Binder variants for a Cytophagales thioredoxin family protein

The binder covers a surface where several loops lie beside a helix on its target, a thioredoxin family protein from Cytophagales. The loops offer aromatic rings and exposed backbone, while the helix presents mostly charged side chains.

Target sequence: MIFVKKHFTLQNRYVYRNEYMPLTRFRLPFVLTLCFALSSLAVWAQQENADEAFQQAAEHHRPVLLVFAGSDWCAPCIHFEKKILAEHSFQEFAGANLVLLKADFPQRTRQPDSLRKQNEALAEKYNPTGIFPYILVLRDNGNVVKILNYHNESPAQFIDEIKPLLLP

Starting minibinder, 64 residues: MSEEVKEIIEEYRYYKKKKERGELAPFQAPDAPQPTKESIRGYMKYRRAERKLEEKGLDEYLNQ

In silico complex, binder last:
């Protein structure tokens, strides 16, 4: 039980009336906003951990959208990210209907060894020829439902390609 | 030694030599040239060969 009694002398206005939530006043609204925004993006936009992705897919009865990308060298991958994955309509659809798993292979950015080994194992199983970008719809058990080819569709058209693959 | 194990070791050595000649995609290498399709495929085969050795408990061959 923490006691703010450390300033029991009350010599300054810093302690006046317990209205001093200066930490709350400066930080809480800002921190809550940042946490809320970051949490929403992290949960709905992309997963990097495969075990968590398949666990969430099983818990929510959703397919996994697995995307192989080269985030700092693959121009078509960067284009797909910008035109589809970053679009609000797709993020809304994916947050409600999918678990998005990104298997990134950066050239210049360092990755933790565990993440690199995970993505290499995913590629051995799902992308053995090393195609980039490569987009798959998987069941929660890892079975491939469909390989999607991005041909400059709109977000709505890309979503329409996925909708028939959702399970009841 | 089984034929399967011999093939895994030979595949690993083949791709390790490609790696040593700089023919595999240079992921995690900021100063290297951009990967090509051929170098990416080679990288994937090299890493697969490494994993096969590890799965078989043949780690002694990873440094040879």
């Amino acid at each position: 039980m923490i006691f703010v009694k450390k300033h029991f002398t009350l010599q300054n206005r810093y302690v006046y009336r317990n209205e001093y939530m200066p930490l709350t006043r400066f930080r809480l609204p800002f921190v809550l906003t940042l946490c809320f925004a970051l949490s929403s993006l992290a949960v709905w936009a992309q997963q990097e951990n495969a075990d968590e992705a398949f666990q969430q897919a099983a818990e929510h009865h959703r397919p996994v959208l697995l995307v192989f990308a080269g985030s700092d060298w693959c121009a078509p991958c960067i284009h797909f990210e910008k035109k589809i994955l970053a679009e609000h309509s797709f993020q809304e659809f994916a947050g409600a209907n999918l678990v998005l798993l990104k298997a990134d292979f950066p050239q210049r950015t360092r990755q933790p060894d565990s993440l690199r080994k995970q993505n290499e194992a995913l590629a051995e199983k799902y992308n053995p020829t090393g195609i980039f970008p490569y987009i798959l719809v998987l069941r929660d058990n890892g079975n491939v439902v469909k390989i999607l080819n991005y041909h400059n569709e709109s977000p709505a058209q890309f979503i329409d390609e996925i909708k028939p693959l959702l399970l009841p | 030694m089984s034929e399967e194990v011999k093939e895994i070791i030979e595949e690993y050595r083949y791709y390790k030599k490609k790696k040593e000649r700089g023919e595999l995609a240079p992921f995690q290498a900021p100063d290297a040239p951009q990967p090509t399709k051929e170098s990416i495929r080679g990288y994937m085969k090299y890493r697969r060969a490494e994993r096969k050795l590890e799965e078989k408990g043949l780690d002694e061959y990873l440094n040879q």

A binder loop, roughly residues 27 to 35, runs along target W73 and the stretch from F105 to Q111. The binder's second helix reaches from target G130 and F132 to E120 and E124 on the target helix. All structures and outcomes here are computed predictions, and none comes from an assay. Each variant is made from and compared with the best design so far, called the parent sequence.

Problem. Does Q28G/R48F make this a weaker or a stronger binder?

Solution. A much stronger one, by prediction. In the loop, Q28 reaches the backbone of target P106, T109 and Q111 with its side chain. Glycine gives up those hydrogen bonds but pairs its own backbone with P106 as well as Q107. On the second helix, F48 trades a salt bridge to target E124 for packing against A123, E124 and P128. This comparison cannot divide the credit, and both edits are carried forward.

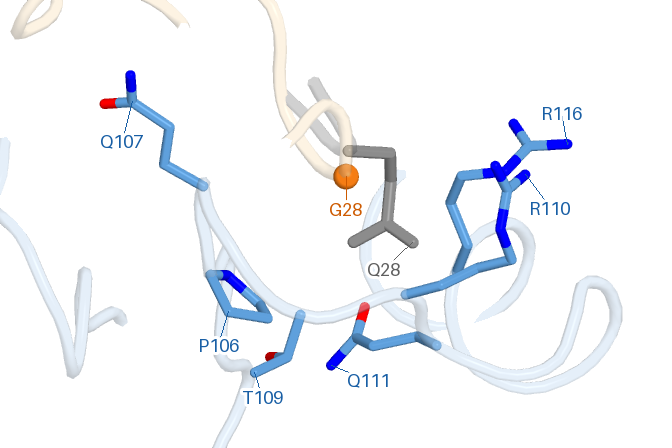
Q28G, with the old side chain in gray, the new residue in orange and target residues, including P106, Q107 and T109, in blue. These views use one predicted model apiece and draw its polar contacts as dashes; the text counts only contacts that most of the models share.

Problem. A quick check on P26D: gain, loss or wash?

Solution. A predicted gain. Proline and aspartate at this loop position both only graze target Q107, so their own contacts do not explain it. Neighbouring binder F27 gains packing against target P106, perhaps because removing proline lets the loop settle differently. P26D joins the parent sequence.

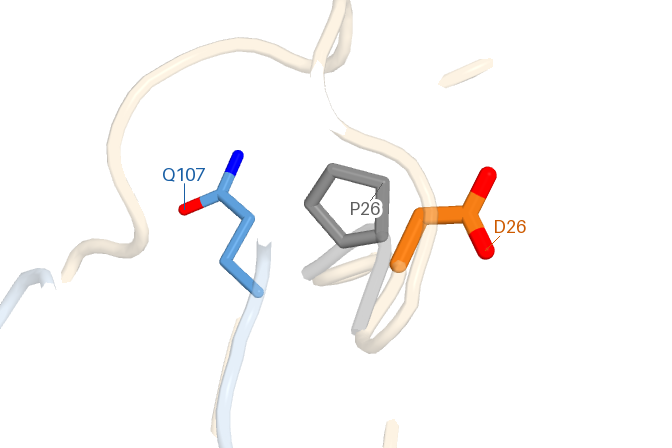
P26D beside target Q107.

Problem. What is the net effect on binding when the parent sequence takes the edit F48R?

Solution. A large computed loss. F48 lies against target A123, E124 and P128, whereas arginine touches only E124. Alanine and proline form a nonpolar patch that probably suits a ring better than a charged group. This reversal isolates the value of F48, which stays.

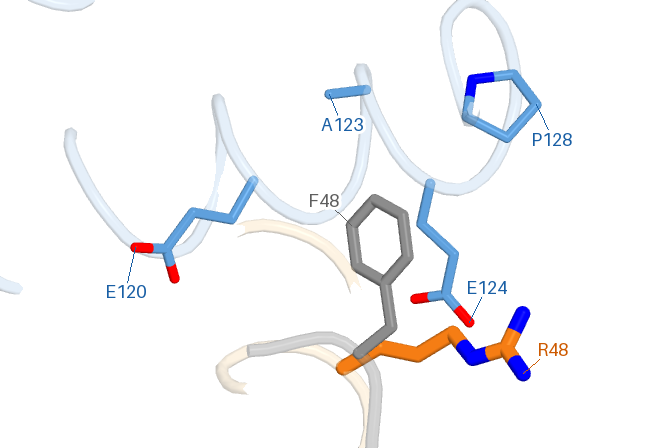
F48R with target E120, A123, E124 and P128.

Problem. What is F27V likely to do to binding?

Solution. It is expected to diminish it greatly. From the binder loop, F27 rests against target W73, F105 and P106. Valine hardly reaches the target, and binder A32, I40 and Y43 lose contacts too. The ring appears to anchor more than its own neighbourhood, and F27 is kept.

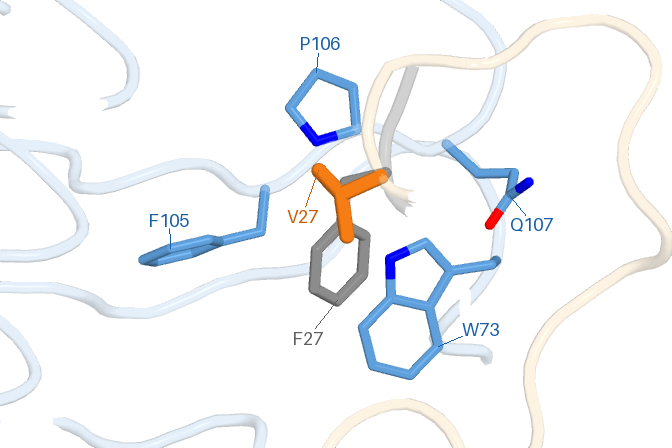
F27V with target W73, F105, P106 and Q107.

Problem. Would the G28E/I40E variant bind better or worse than the parent sequence?

Solution. Far worse, as modelled. In the parent sequence, G28 bonds to the backbone of target P106 and Q107, and I40 on the second helix sits against target W73, G130 and F132. The variant cannot be placed reliably, so its contacts are unknown. Burying a charge among aromatic rings is a plausible cost, but neither edit is isolated. Both are dropped.

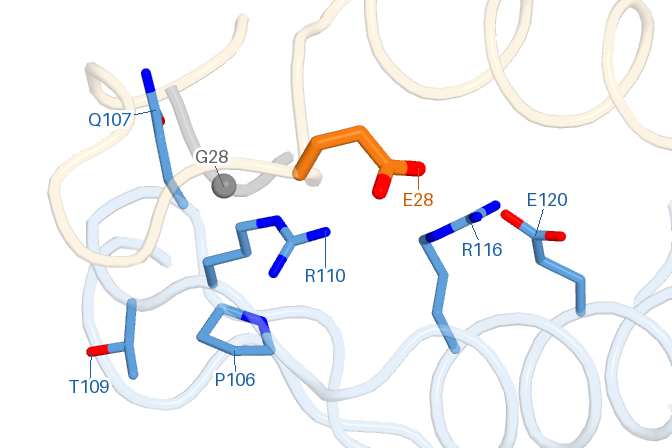
G28E laid onto the parent's pose, near target P106, Q107 and R110.

Problem. After P30Y/R47S, does the binder hold the target more or less avidly?

Solution. Less avidly, the prediction says. In the loop, P30's packing against target R108 gives way to a hydrogen bond from the Y30 backbone. On the second helix, serine still touches target E120 and removes a positive charge near target R116, but loses the salt bridge to E120. Binder E50 also now lies close to that glutamate. Poorer charge pairing may contribute, though either edit could be responsible. Neither is kept.

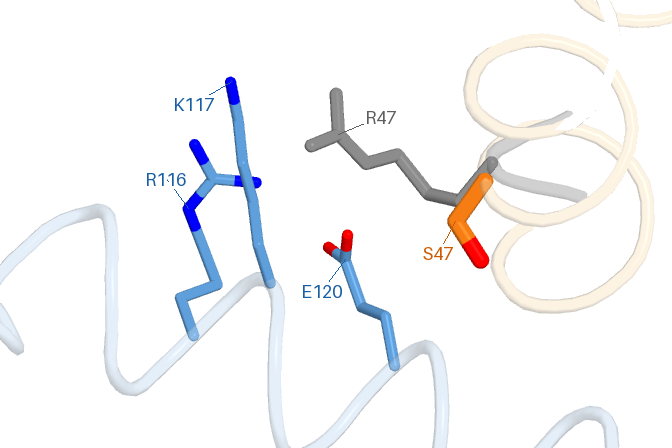
R47S with target R116, K117 and E120.

Problem. Might Q34E weaken the binder, or strengthen it?

Solution. Neither; predicted binding is about equivalent. Loop residue Q34 donates a hydrogen bond to the backbone of target W73, which glutamate only brushes. Meanwhile, the backbone of binder A29 gains a bond to target Q107. Either the lost bond matters little or the new one offsets it. The parent sequence stands.

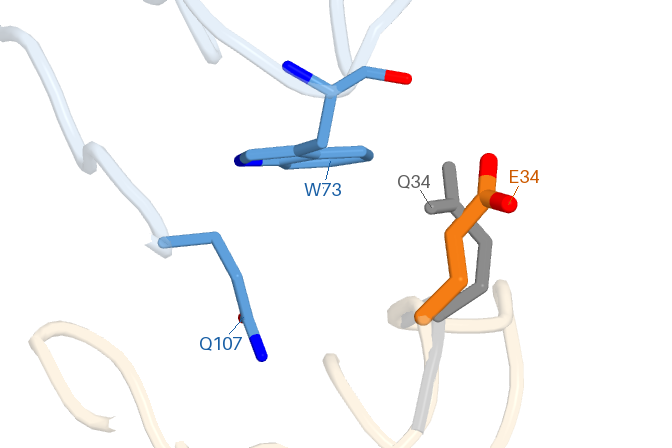
Q34E with target W73 and Q107.

Problem. Is F27Y/Q34I a gain, a loss or a wash?

Solution. A large predicted loss. Y27 still meets target W73 and F105 but contacts Q107 in place of P106. I34 cannot make glutamine's bond to W73, and binder P35 loses its packing on Q107. Since Q34E gives up the same bond harmlessly, suspicion falls on the tyrosine hydroxyl, although isoleucine may have its own cost. Both edits are set aside.

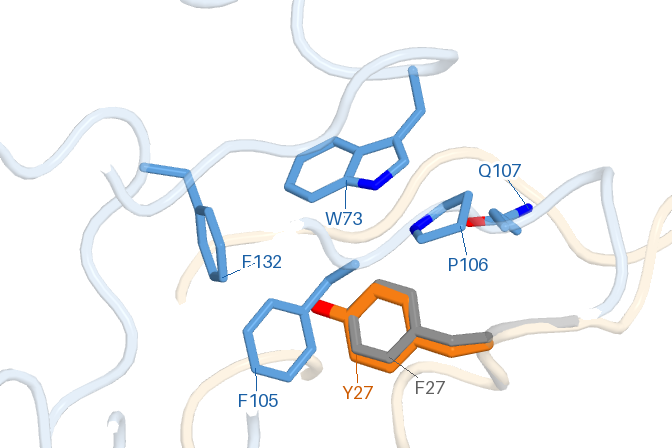
F27Y with target W73, F105, P106, Q107 and F132.

Problem. What net effect does G28S have on binding?

Solution. A net loss, as computed. The backbone bonds from G28 to target P106 and Q107 disappear, and serine finds no lasting contact. Binder A29 also loses its backbone pairing with Q107. Glycine can adopt backbone angles that other residues resist, which may be what this loop needs. G28 stays.

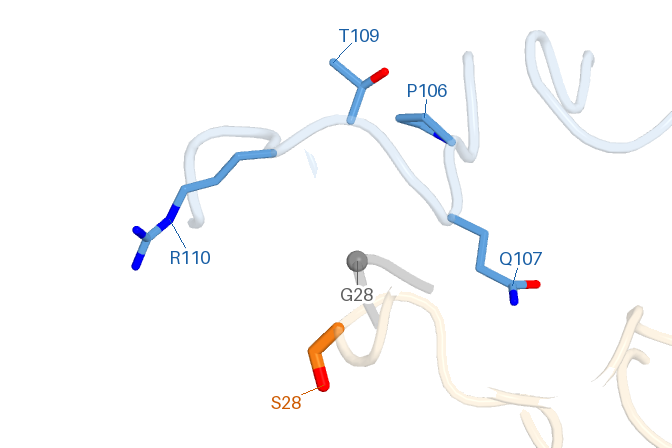
G28S with target P106, Q107, T109 and R110.

Problem. How is F27K likely to affect binding?

Solution. It is predicted to weaken it sharply. Lysine gives up the packing against target W73, F105 and P106 and merely skims Q107. The binder shifts, and its G28 and A29 lose their backbone pairing with the target loop. New contacts with target Q107 and R108 apparently cannot make up for leaving the aromatic patch. The edit is dropped.

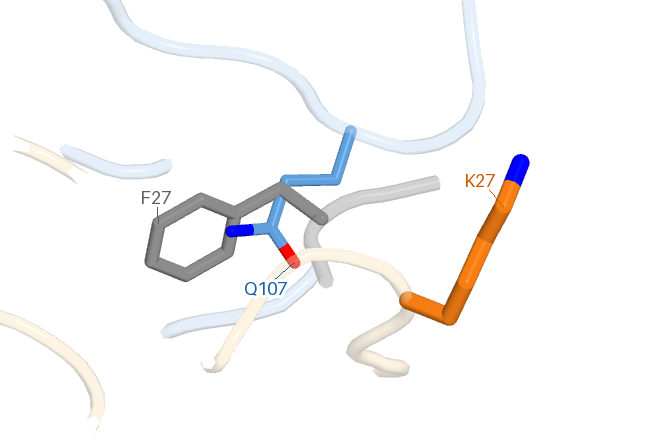
F27K near target Q107, with the parent binder laid onto the new pose.

Problem. Would F27L/P30Y bind the target better or worse than the parent sequence?

Solution. Much worse, by prediction. L27 keeps target W73 and F105, loses P106 and adds F132 and a backbone hydrogen bond to R116. Y30 extends proline's contact with target R108 to T109 and R110. Backbone pairing with target Q107 passes from binder G28 and A29 to D31, suggesting that the loop lies in a less favorable arrangement despite its new contacts. The edits' effects cannot be separated, and neither is kept.

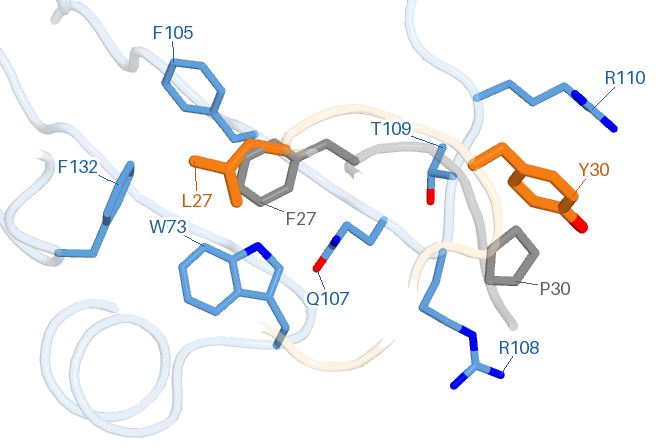
F27L/P30Y with target residues including W73, F105, Q107 and R108.

Problem. With F27Y/M44V, is the target bound more or less avidly?

Solution. Far less avidly, as modelled. In the parent sequence, M44 on the second helix fits against target F105, A123, G130 and F132, sharing F105 with binder F27. The variant has no trustworthy pose from which to read contacts. Valine may be too short, but F27Y also appears in an earlier large loss, so the cause remains open. The parent sequence is unchanged.

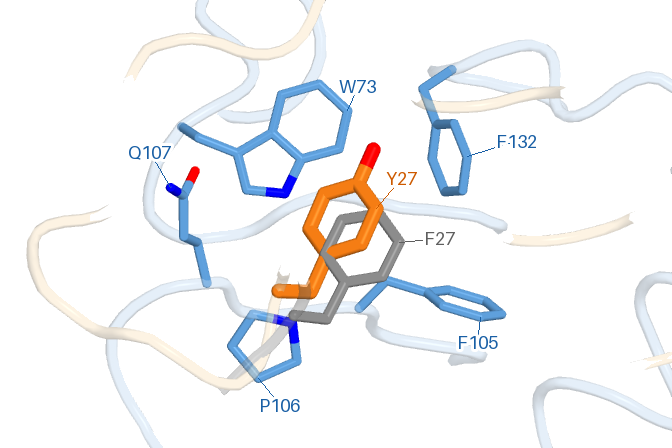
F27Y laid onto the parent's pose, near target W73, F105 and P106.

Problem. Would you expect R51W to give a weaker or a stronger binder?

Solution. A much weaker one is predicted. R51, on the second helix, touches target A121 and forms a salt bridge with E124. Tryptophan spreads across target K117, E120, A121 and E124, but the bridge is gone, as is the packing of binder Y43 on E120. A bulky ring probably covers these charged groups without satisfying them. R51 stays.

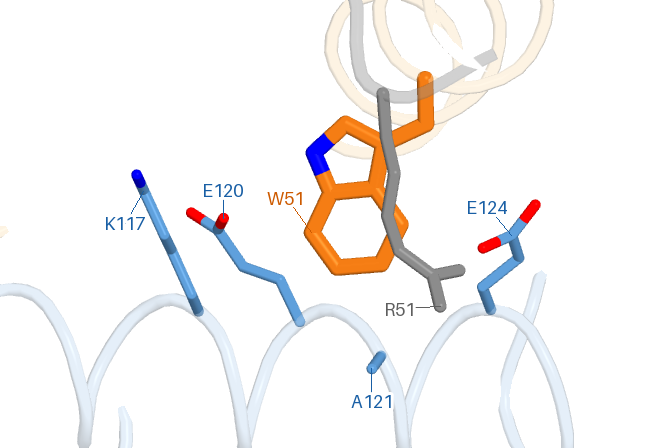
R51W with target K117, E120, A121 and E124.

Problem. Gain, loss or wash for P35E?

Solution. A large computed loss. Loop residue P35 nestles against target W73 and Q107, while the glutamate variant yields no dependable placement. Proline both stiffens a loop and offers a nonpolar face to tryptophan, and losing either property could explain the result. P35 is retained.

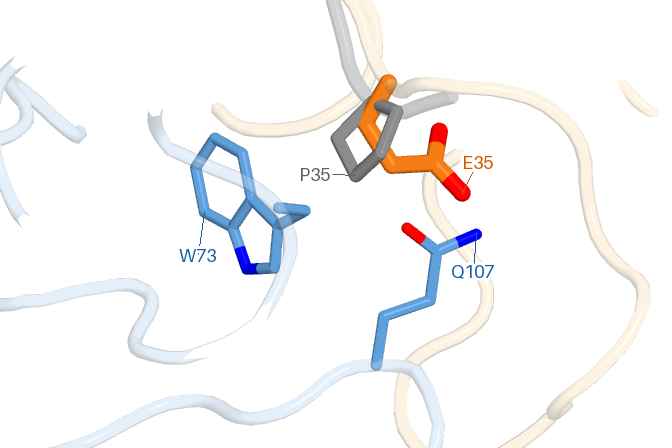
P35E laid onto the parent's pose, beside target W73 and Q107.

Problem. What is the net effect of altering the parent sequence with G28H?

Solution. A predicted loss in binding. Histidine reaches target R116 but forfeits glycine's backbone bonds to target P106 and Q107. The side chain contact seems a poor exchange for close backbone pairing, and the edit is not kept.

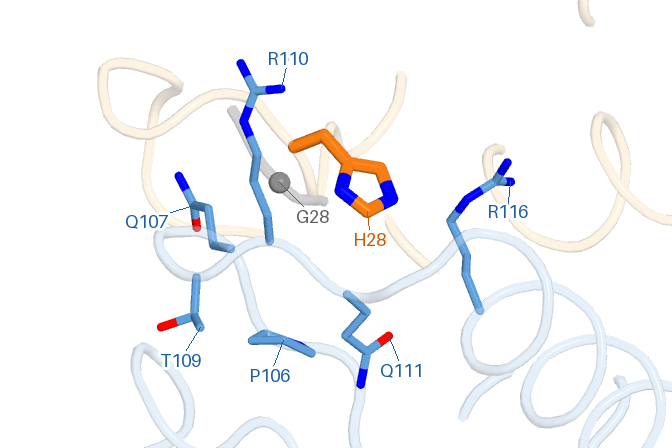
G28H with target residues including P106, Q107 and R116.

Problem. What is G28A likely to do to binding?

Solution. It is expected to diminish it. Alanine loses the bonds to target P106 and Q107 with no stable replacement, and binder A29 comes unpaired from Q107. Even a methyl group appears too much here, which agrees with the serine and histidine results and points to tight space or a backbone shape suited to glycine. G28 remains.

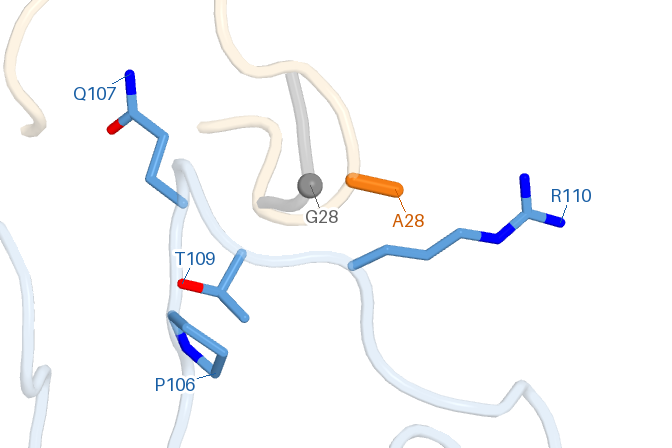
G28A with target P106, Q107, T109 and R110.

Problem. Would the M44F variant bind better or worse than the parent sequence?

Solution. Better, by prediction. Phenylalanine meets the same target residues as methionine, namely F105, A123, G130 and F132, while binder R51 loses its touch on target A121. The contacts alone do not explain the gain, but a rigid ring may fill the space by the target's phenylalanines more snugly. M44F is carried forward.

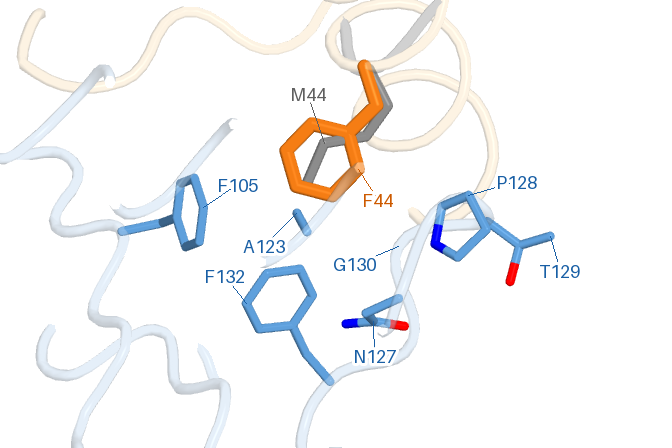
M44F with target residues including F105, A123, G130 and F132.

The best design overall carries P26D/Q28G/M44F/R48F and is predicted to bind far better than the start, with a confidently modelled interface.

Final sequence: MSEEVKEIIEEYRYYKKKKERGELADFGAPDAPQPTKESIRGYFKYRFAERKLEEKGLDEYLNQ

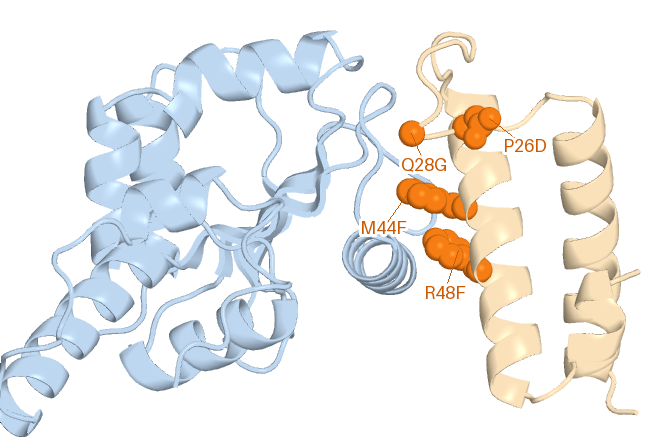
The final complex, with the target in pale blue, the binder in pale orange and side chains that differ from the start as orange spheres.

In the binder loop, the predictions favor phenylalanine at 27 against target W73, F105 and P106, glycine at 28 for backbone pairing with P106 and Q107, and proline at 35 against W73. Aspartate is preferred to proline at binder position 26, and 34 accepts glutamine or glutamate. On the second helix, they favor phenylalanine at 44 by target F105 and F132, phenylalanine at 48 on A123 and P128, and arginine at 51 opposite E124. Nonpolar I40 and positively charged R47 also look worth keeping in the binder, though the evidence comes only from paired edits.

The predictions argue against a small or charged residue at binder position 27, and tyrosine and leucine there are suspect from paired edits. They also disfavor every side chain tried at 28, glutamate at 35, arginine at 48 and tryptophan at 51. Overall, they favor rings on this target's nonpolar patches, opposite charges at its helix glutamates, and a binder backbone free to lie close along its loop.